Researcher: The target is an Lpp-LpqN domain-containing protein: MPTEEQLAYDLLRRTDYGRVATSMRALPFLAVARHVVVEGRILLRMHRGFGYHQACVGSVVAYGADNLSTETARDGQWTVQFVGMCETFTPTTRDLELFGPTPHYVDGDLFDPVYLRIDPQLAKVHTLTRAGDGASRALTPVGGPARCYSVSPSPP

The starting minibinder is: NKEAELFIRQTLITDLLIAQVLRFLPKAKKDDDDEDEDKKIKKELIDSLKDNIKETKKIAKDSSDEYKEVLEENVETLEEYIKILEQ

The predicted pose of the binder on its target:
């Protein structure tokens, strides 16, 4: 049986982009990053020119991805969140291959990659069910990643 | 979809705050002589948790039932951490 942590990584691998949340002088900032999952770590690629990576390095961050914009989510809608320490790292050739090509420009500037690594300490999965049905909850989803509902204590 | 965007943003900020609390709690137990600094950090954490609770409640009020359910759960979790910090 997969753990909630294994499920969270499996869901994260289904996506290419997510949002990192960090704090800068008591203000939360969200930045988009390209991610890959390698050996229990989340590797990020961001545009250095925005400077958001500076708030992430040496800090605890939250990182999340979802399928909520996908109206055709056959396996249901989900979010996944990770929390952990974030540091810069030098990507290997294999890491660069996993990230794939970079955009050439971002907001009119040349894309300038910076690479960060998150070592997750916590992982959380929310599965979102159609609203309004206490009875509908009894129709236990089959074949989906969610094996517990979000209104209970955090799933194992 | 603006509703989903608010939900994602607020949930991720909640997770960040929980992480900050969890990092603080072991330190508060092991302190030797930083009692005044810990009081400042604790107060800042409590204030941040309260602000996030207020924003999460505003978003939940206007949210679809499935999002509201999770946002209200987040509020309850943050309230528990405030109680722990205030003990």

Modeller: All structures and outcomes here are computed predictions about the interface, not measurements.

Researcher: Binder R23, on helix 1, rests against target V60. Is the R23E variant a poorer binder than the start?

Modeller: No, it is predicted to be better. E23 only grazes V60, while binder Q20 gains a hydrogen bond to target S23, which may explain the benefit. This becomes the template, the best design so far, on which further changes build.

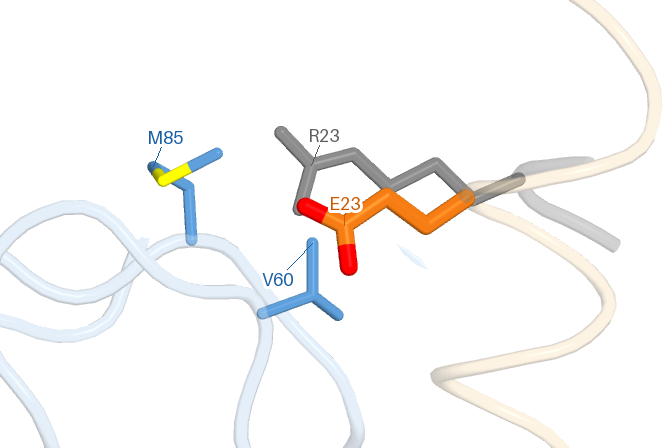
R23E near target V60 and M85, with the old side chain gray, the new one orange and target residues blue. These views use one predicted model apiece and draw its polar contacts as dashes; the text follows the consensus of the predictions, so the two can differ.

Researcher: Binder A19 sits against target V83. Briefly, what follows from A19V?

Modeller: A steep predicted decline. No reliable binding pose emerges, perhaps because branched valine needs more room than this spot offers. The template keeps A19.

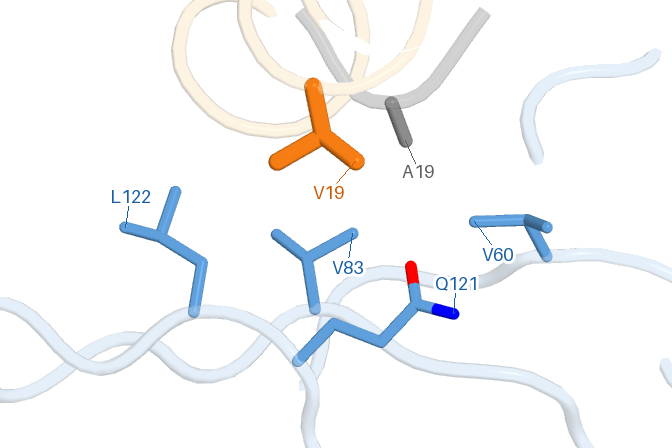
A19V near target V60, V83, Q121 and L122.

Researcher: Binder I8 contacts target R19, D66 and L68; L16 meets target A21 and T22; V70 meets target H126. Do I8V, L16A and V70I together impair binding?

Modeller: Yes, predicted binding is impaired. V8 loses R19, the other two keep their partners, and the pose shifts, with binder Q20 against target S23. The shorter side chains may fill the interface less well. The template stands.

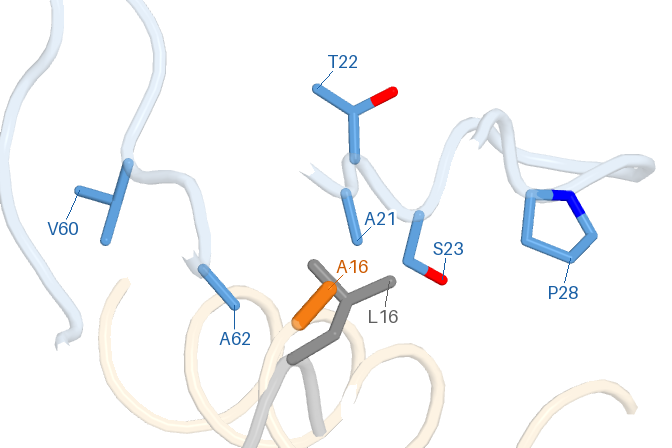
L16A near target A21, T22 and S23.

Researcher: Binder A4 touches target L68, A19 touches target V83, and E69 has no lasting contact. Do A4I, A19M and E69W make a poorer binder?

Modeller: Yes, far poorer in the prediction, with no dependable placement. Crowding at position 19 would fit the A19V result, though the other enlargements could contribute. None is kept.

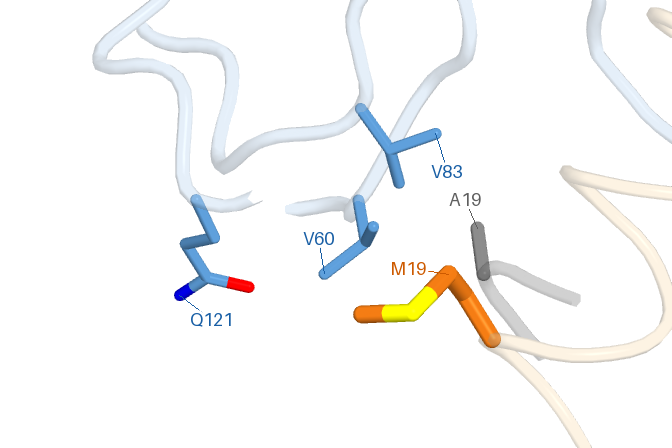
A19M near target V60, V83 and Q121.

Researcher: Binder R9 and I13 share target L30, I13 also meets target P28, and L16 covers target A21 and T22. How would you sum up R9L, I13S and L16F?

Modeller: A large predicted decline, with no trustworthy pose. Serine may give up nonpolar packing and phenylalanine may be too bulky, but this step cannot separate the changes. All are dropped.

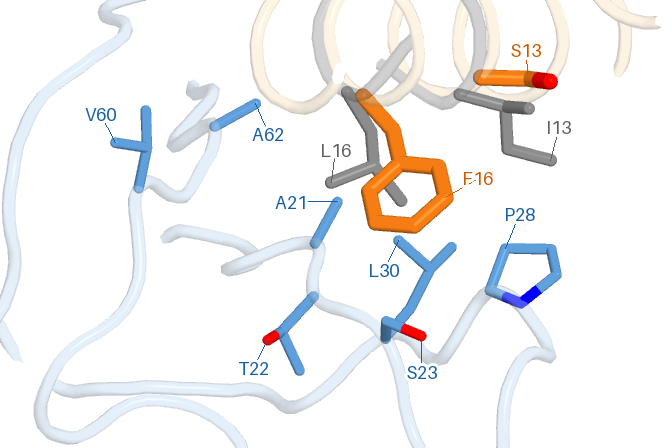
L16F and I13S near target A21, T22, P28 and L30.

Researcher: Binder A4, A19 and E66 touch target L68, V83 and L128, respectively. Do A4L, A19V and E66L impair binding?

Modeller: Yes, predicted binding suffers badly, and the pose is uncertain. A19V does that alone, so it may suffice here. The template is unchanged.

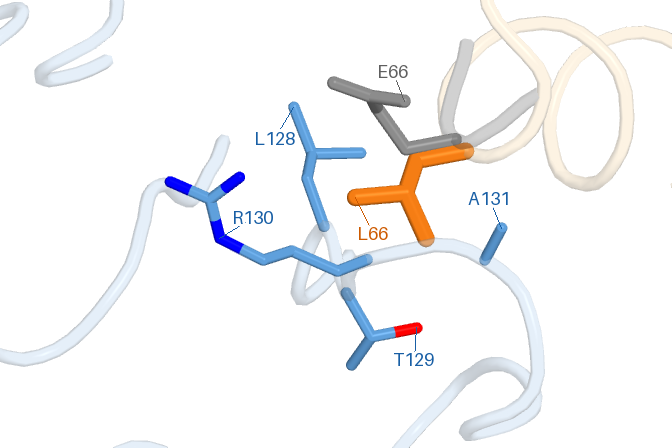
E66L, laid onto the earlier design's pose, near target L128, T129 and R130.

Researcher: Binder R9 lies against target L30, and N74, on helix 3, brushes target H126. Is the variant with R9E and N74D poorer?

Modeller: No, it is predicted to bind better and becomes the template. E9 keeps L30, D74 grazes target K124, and binder T11 gains a hydrogen bond to target Q81. Added negative charge may suit target R19 and K124, though neither change earns the credit alone.

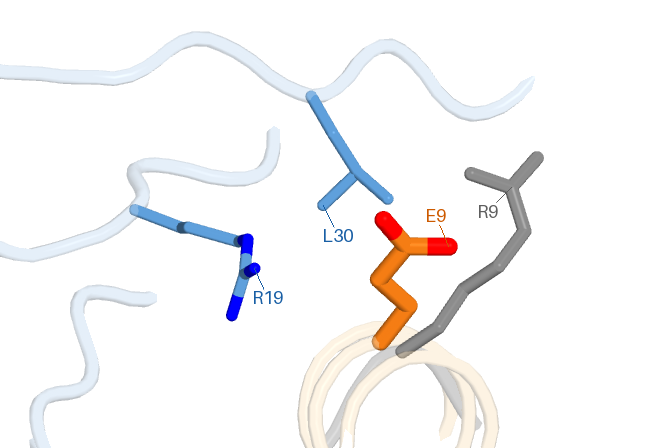
R9E near target R19 and L30.

Researcher: Binder E80, on helix 3, makes no regular target contact. What is predicted for E80I?

Modeller: Decline. I80 finds no steady partner either, and binder I8 loses target R19. The contacts don't explain that link. E80 stays.

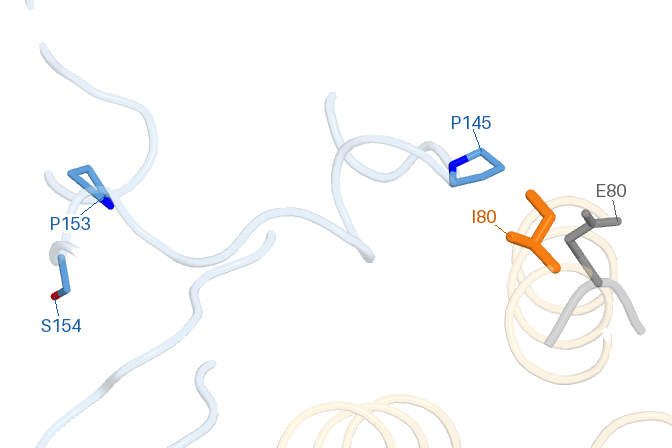
E80I with target P145, P153 and S154.

Researcher: Binder L16 now touches target A21, T22 and V61, while T77 has no consistent partner. Do L16A and T77S impair binding?

Modeller: Yes, modelled binding weakens, so neither is kept. A16 loses V61, and S77 gains nothing. The pose shifts: binder D15 hydrogen-bonds to target Q81, and binder A19 and E23 settle against target V60. Both steps containing L16A fare worse, suggesting leucine's bulk matters, though neither isolates it.

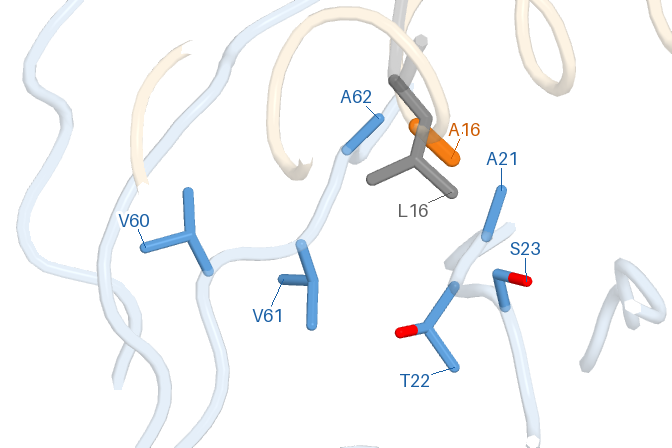
L16A near target A21, T22 and V61.

Researcher: Binder L22 skims target L122 and Y149. Is the L22K variant a poorer binder?

Modeller: No, it is predicted to be about equivalent. The pose shifts and K22 skims only L122, so this position is probably peripheral enough to tolerate charge. The template keeps L22.

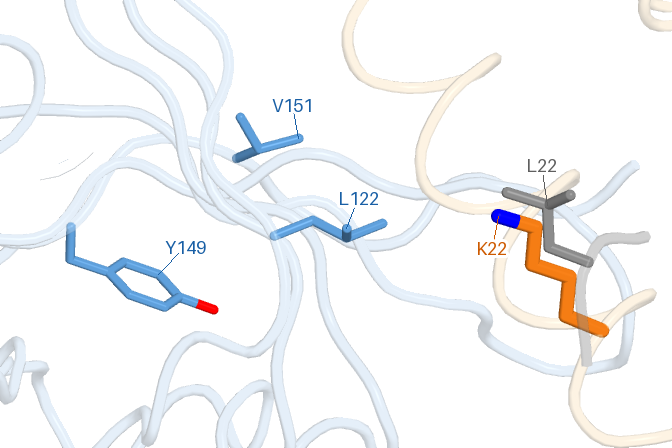
L22K near target L122, Y149 and V151.

Researcher: Binder E5 lightly touches target R19, and I18 has no stable target contact. Briefly, what follows from E5Q with I18L?

Modeller: A large predicted decline. Neither new residue holds a target contact, though binder T11 and D15 gain hydrogen bonds to target Q81. Lost attraction to R19 or altered helix packing is possible, but the contacts don't explain so large a drop. Both changes are discarded.

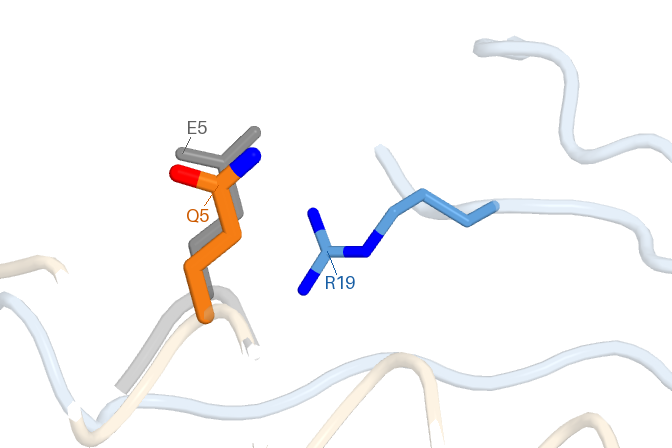
E5Q near target R19.

Researcher: Binder L12 nestles among target R19, A21, A62, Y63 and Q81. Does L12H impair binding?

Modeller: Yes, severely in the prediction, leaving no convincing pose. A flat, polar ring probably cannot replace leucine in this closely packed spot. L12 stays.

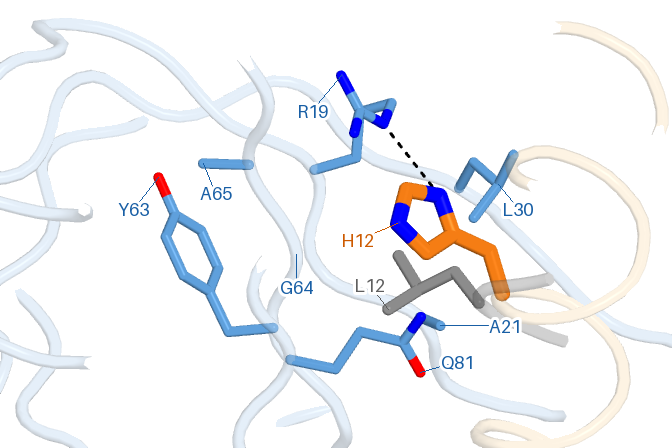
L12H near target R19, A21, Y63 and Q81.

Researcher: Binder Y67, on helix 3, spans target L68 and L128. Is the Y67L variant poorer?

Modeller: Yes, it is predicted to be much poorer. L67 keeps L128 but loses L68, while binder T11 and D15 gain hydrogen bonds to target Q81. Bridging both leucines probably takes the aromatic ring's reach. Y67 stays.

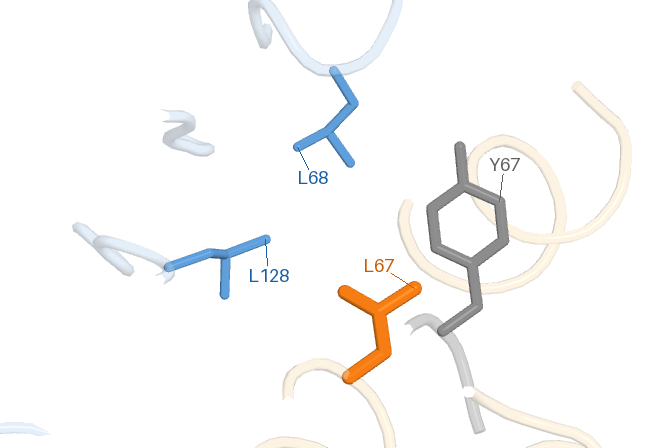
Y67L near target L68 and L128.

Researcher: Binder I13 leans on target P28 and L30, while E69 lacks a regular partner. How would you sum up I13E with E69W?

Modeller: A sharp predicted decline, without a reliable pose. A charge likely suits that nonpolar patch badly, consistent with the step containing polar I13S. However, both steps containing E69W also fare badly, so the cause is unsettled. The template stands.

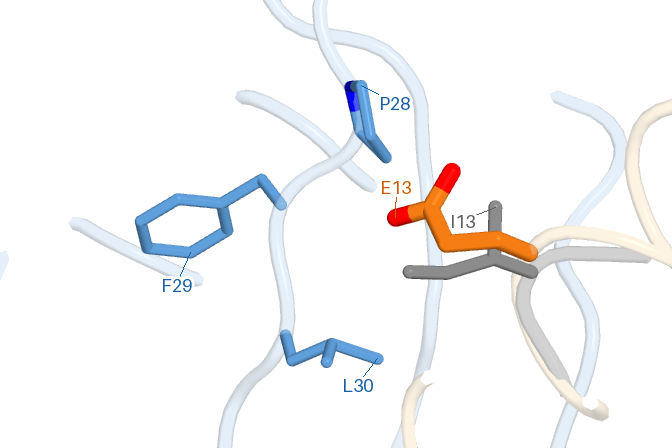
I13E, laid onto the earlier design's pose, near target P28, F29 and L30.

Researcher: Binder D15 forms a salt bridge with target K124, E44 on helix 2 has no lasting contact, and E66 touches target L128. Do D15A, E44D and E66D impair binding?

Modeller: No, they improve predicted binding and enter the template. A15 gives up the salt bridge and grazes target A62, Q81 and V83; D44 remains unengaged. Binder D66 contacts target L128 and T129 and hydrogen-bonds to the backbone of T129 and R130. In the shifted pose, binder T11 adds a backbone hydrogen bond to Q81, and binder L12 reaches target L30. Shorter aspartate may place its carboxylate better, and alanine may let helix 1 settle, but their effects are not separated.

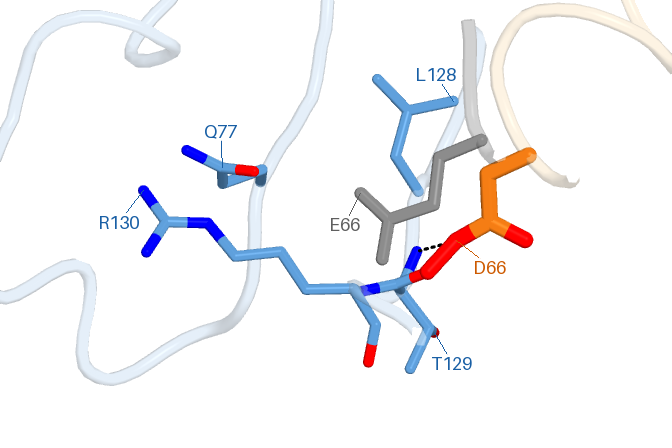
E66D near target L128, T129 and R130.

Researcher: Binder Q10, on helix 1, has no persistent target contact. Is the Q10L variant poorer?

Modeller: Yes, predicted binding is poorer. L10 holds no target contact either, and the pose shifts for reasons the contacts don't reveal. Q10 stays.

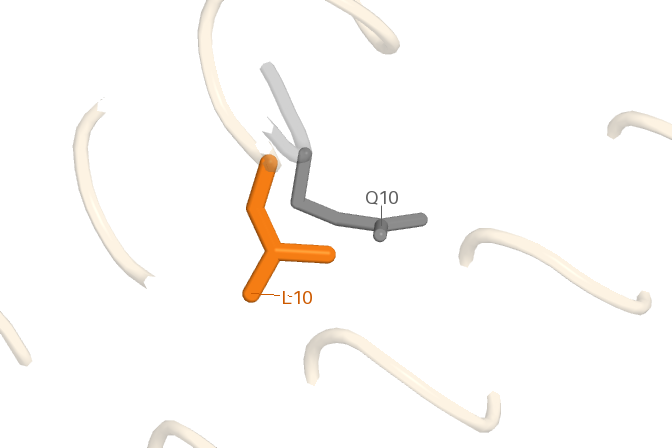
Close-up of Q10L on the binder.

Researcher: Which design is best overall?

Modeller: The template carrying R9E, D15A, R23E, E44D, E66D and N74D, predicted to bind far better than the start, with a confidently modelled interface: NKEAELFIEQTLITALLIAQVLEFLPKAKKDDDDEDEDKKIKKDLIDSLKDNIKETKKIAKDSSDDYKEVLEEDVETLEEYIKILEQ

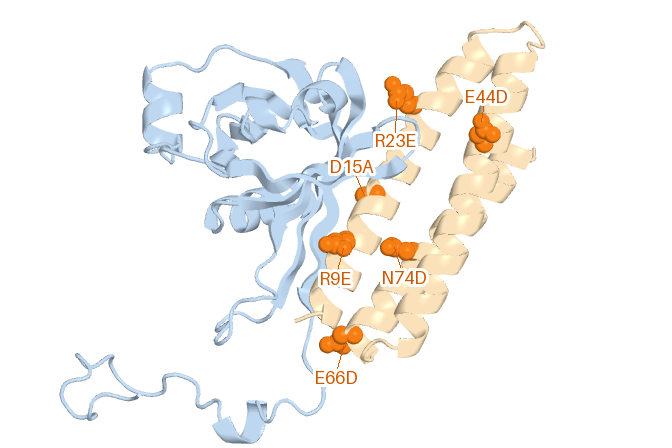
The final complex, with the target pale blue, the binder pale orange and side chains differing from the start as orange spheres.

Researcher: What does this target want from a binder?

Modeller: The predictions favor a nonpolar face on helix 1 against the target's strands: leucine at 12 by target A21, A62 and Y63, leucine at 16 reaching target V61, and probably isoleucines at 8 and 13, on target R19 and P28. Position 19 needs to stay small against target V83, while binder T11 supplies hydrogen bonds to target Q81.

On helix 3, they favor tyrosine at 67 bridging target L68 and L128. Glutamate at 23 on helix 1 helps alone; acidic residues at 9 and 74, aspartate at 66 and alanine at 15 are supported only in combinations. They argue against bulk at 19, polar replacements at 12 and probably 13, shrinking 67 or probably 16, and assuming that positions without target contacts, such as 10 and 80, can freely turn hydrophobic.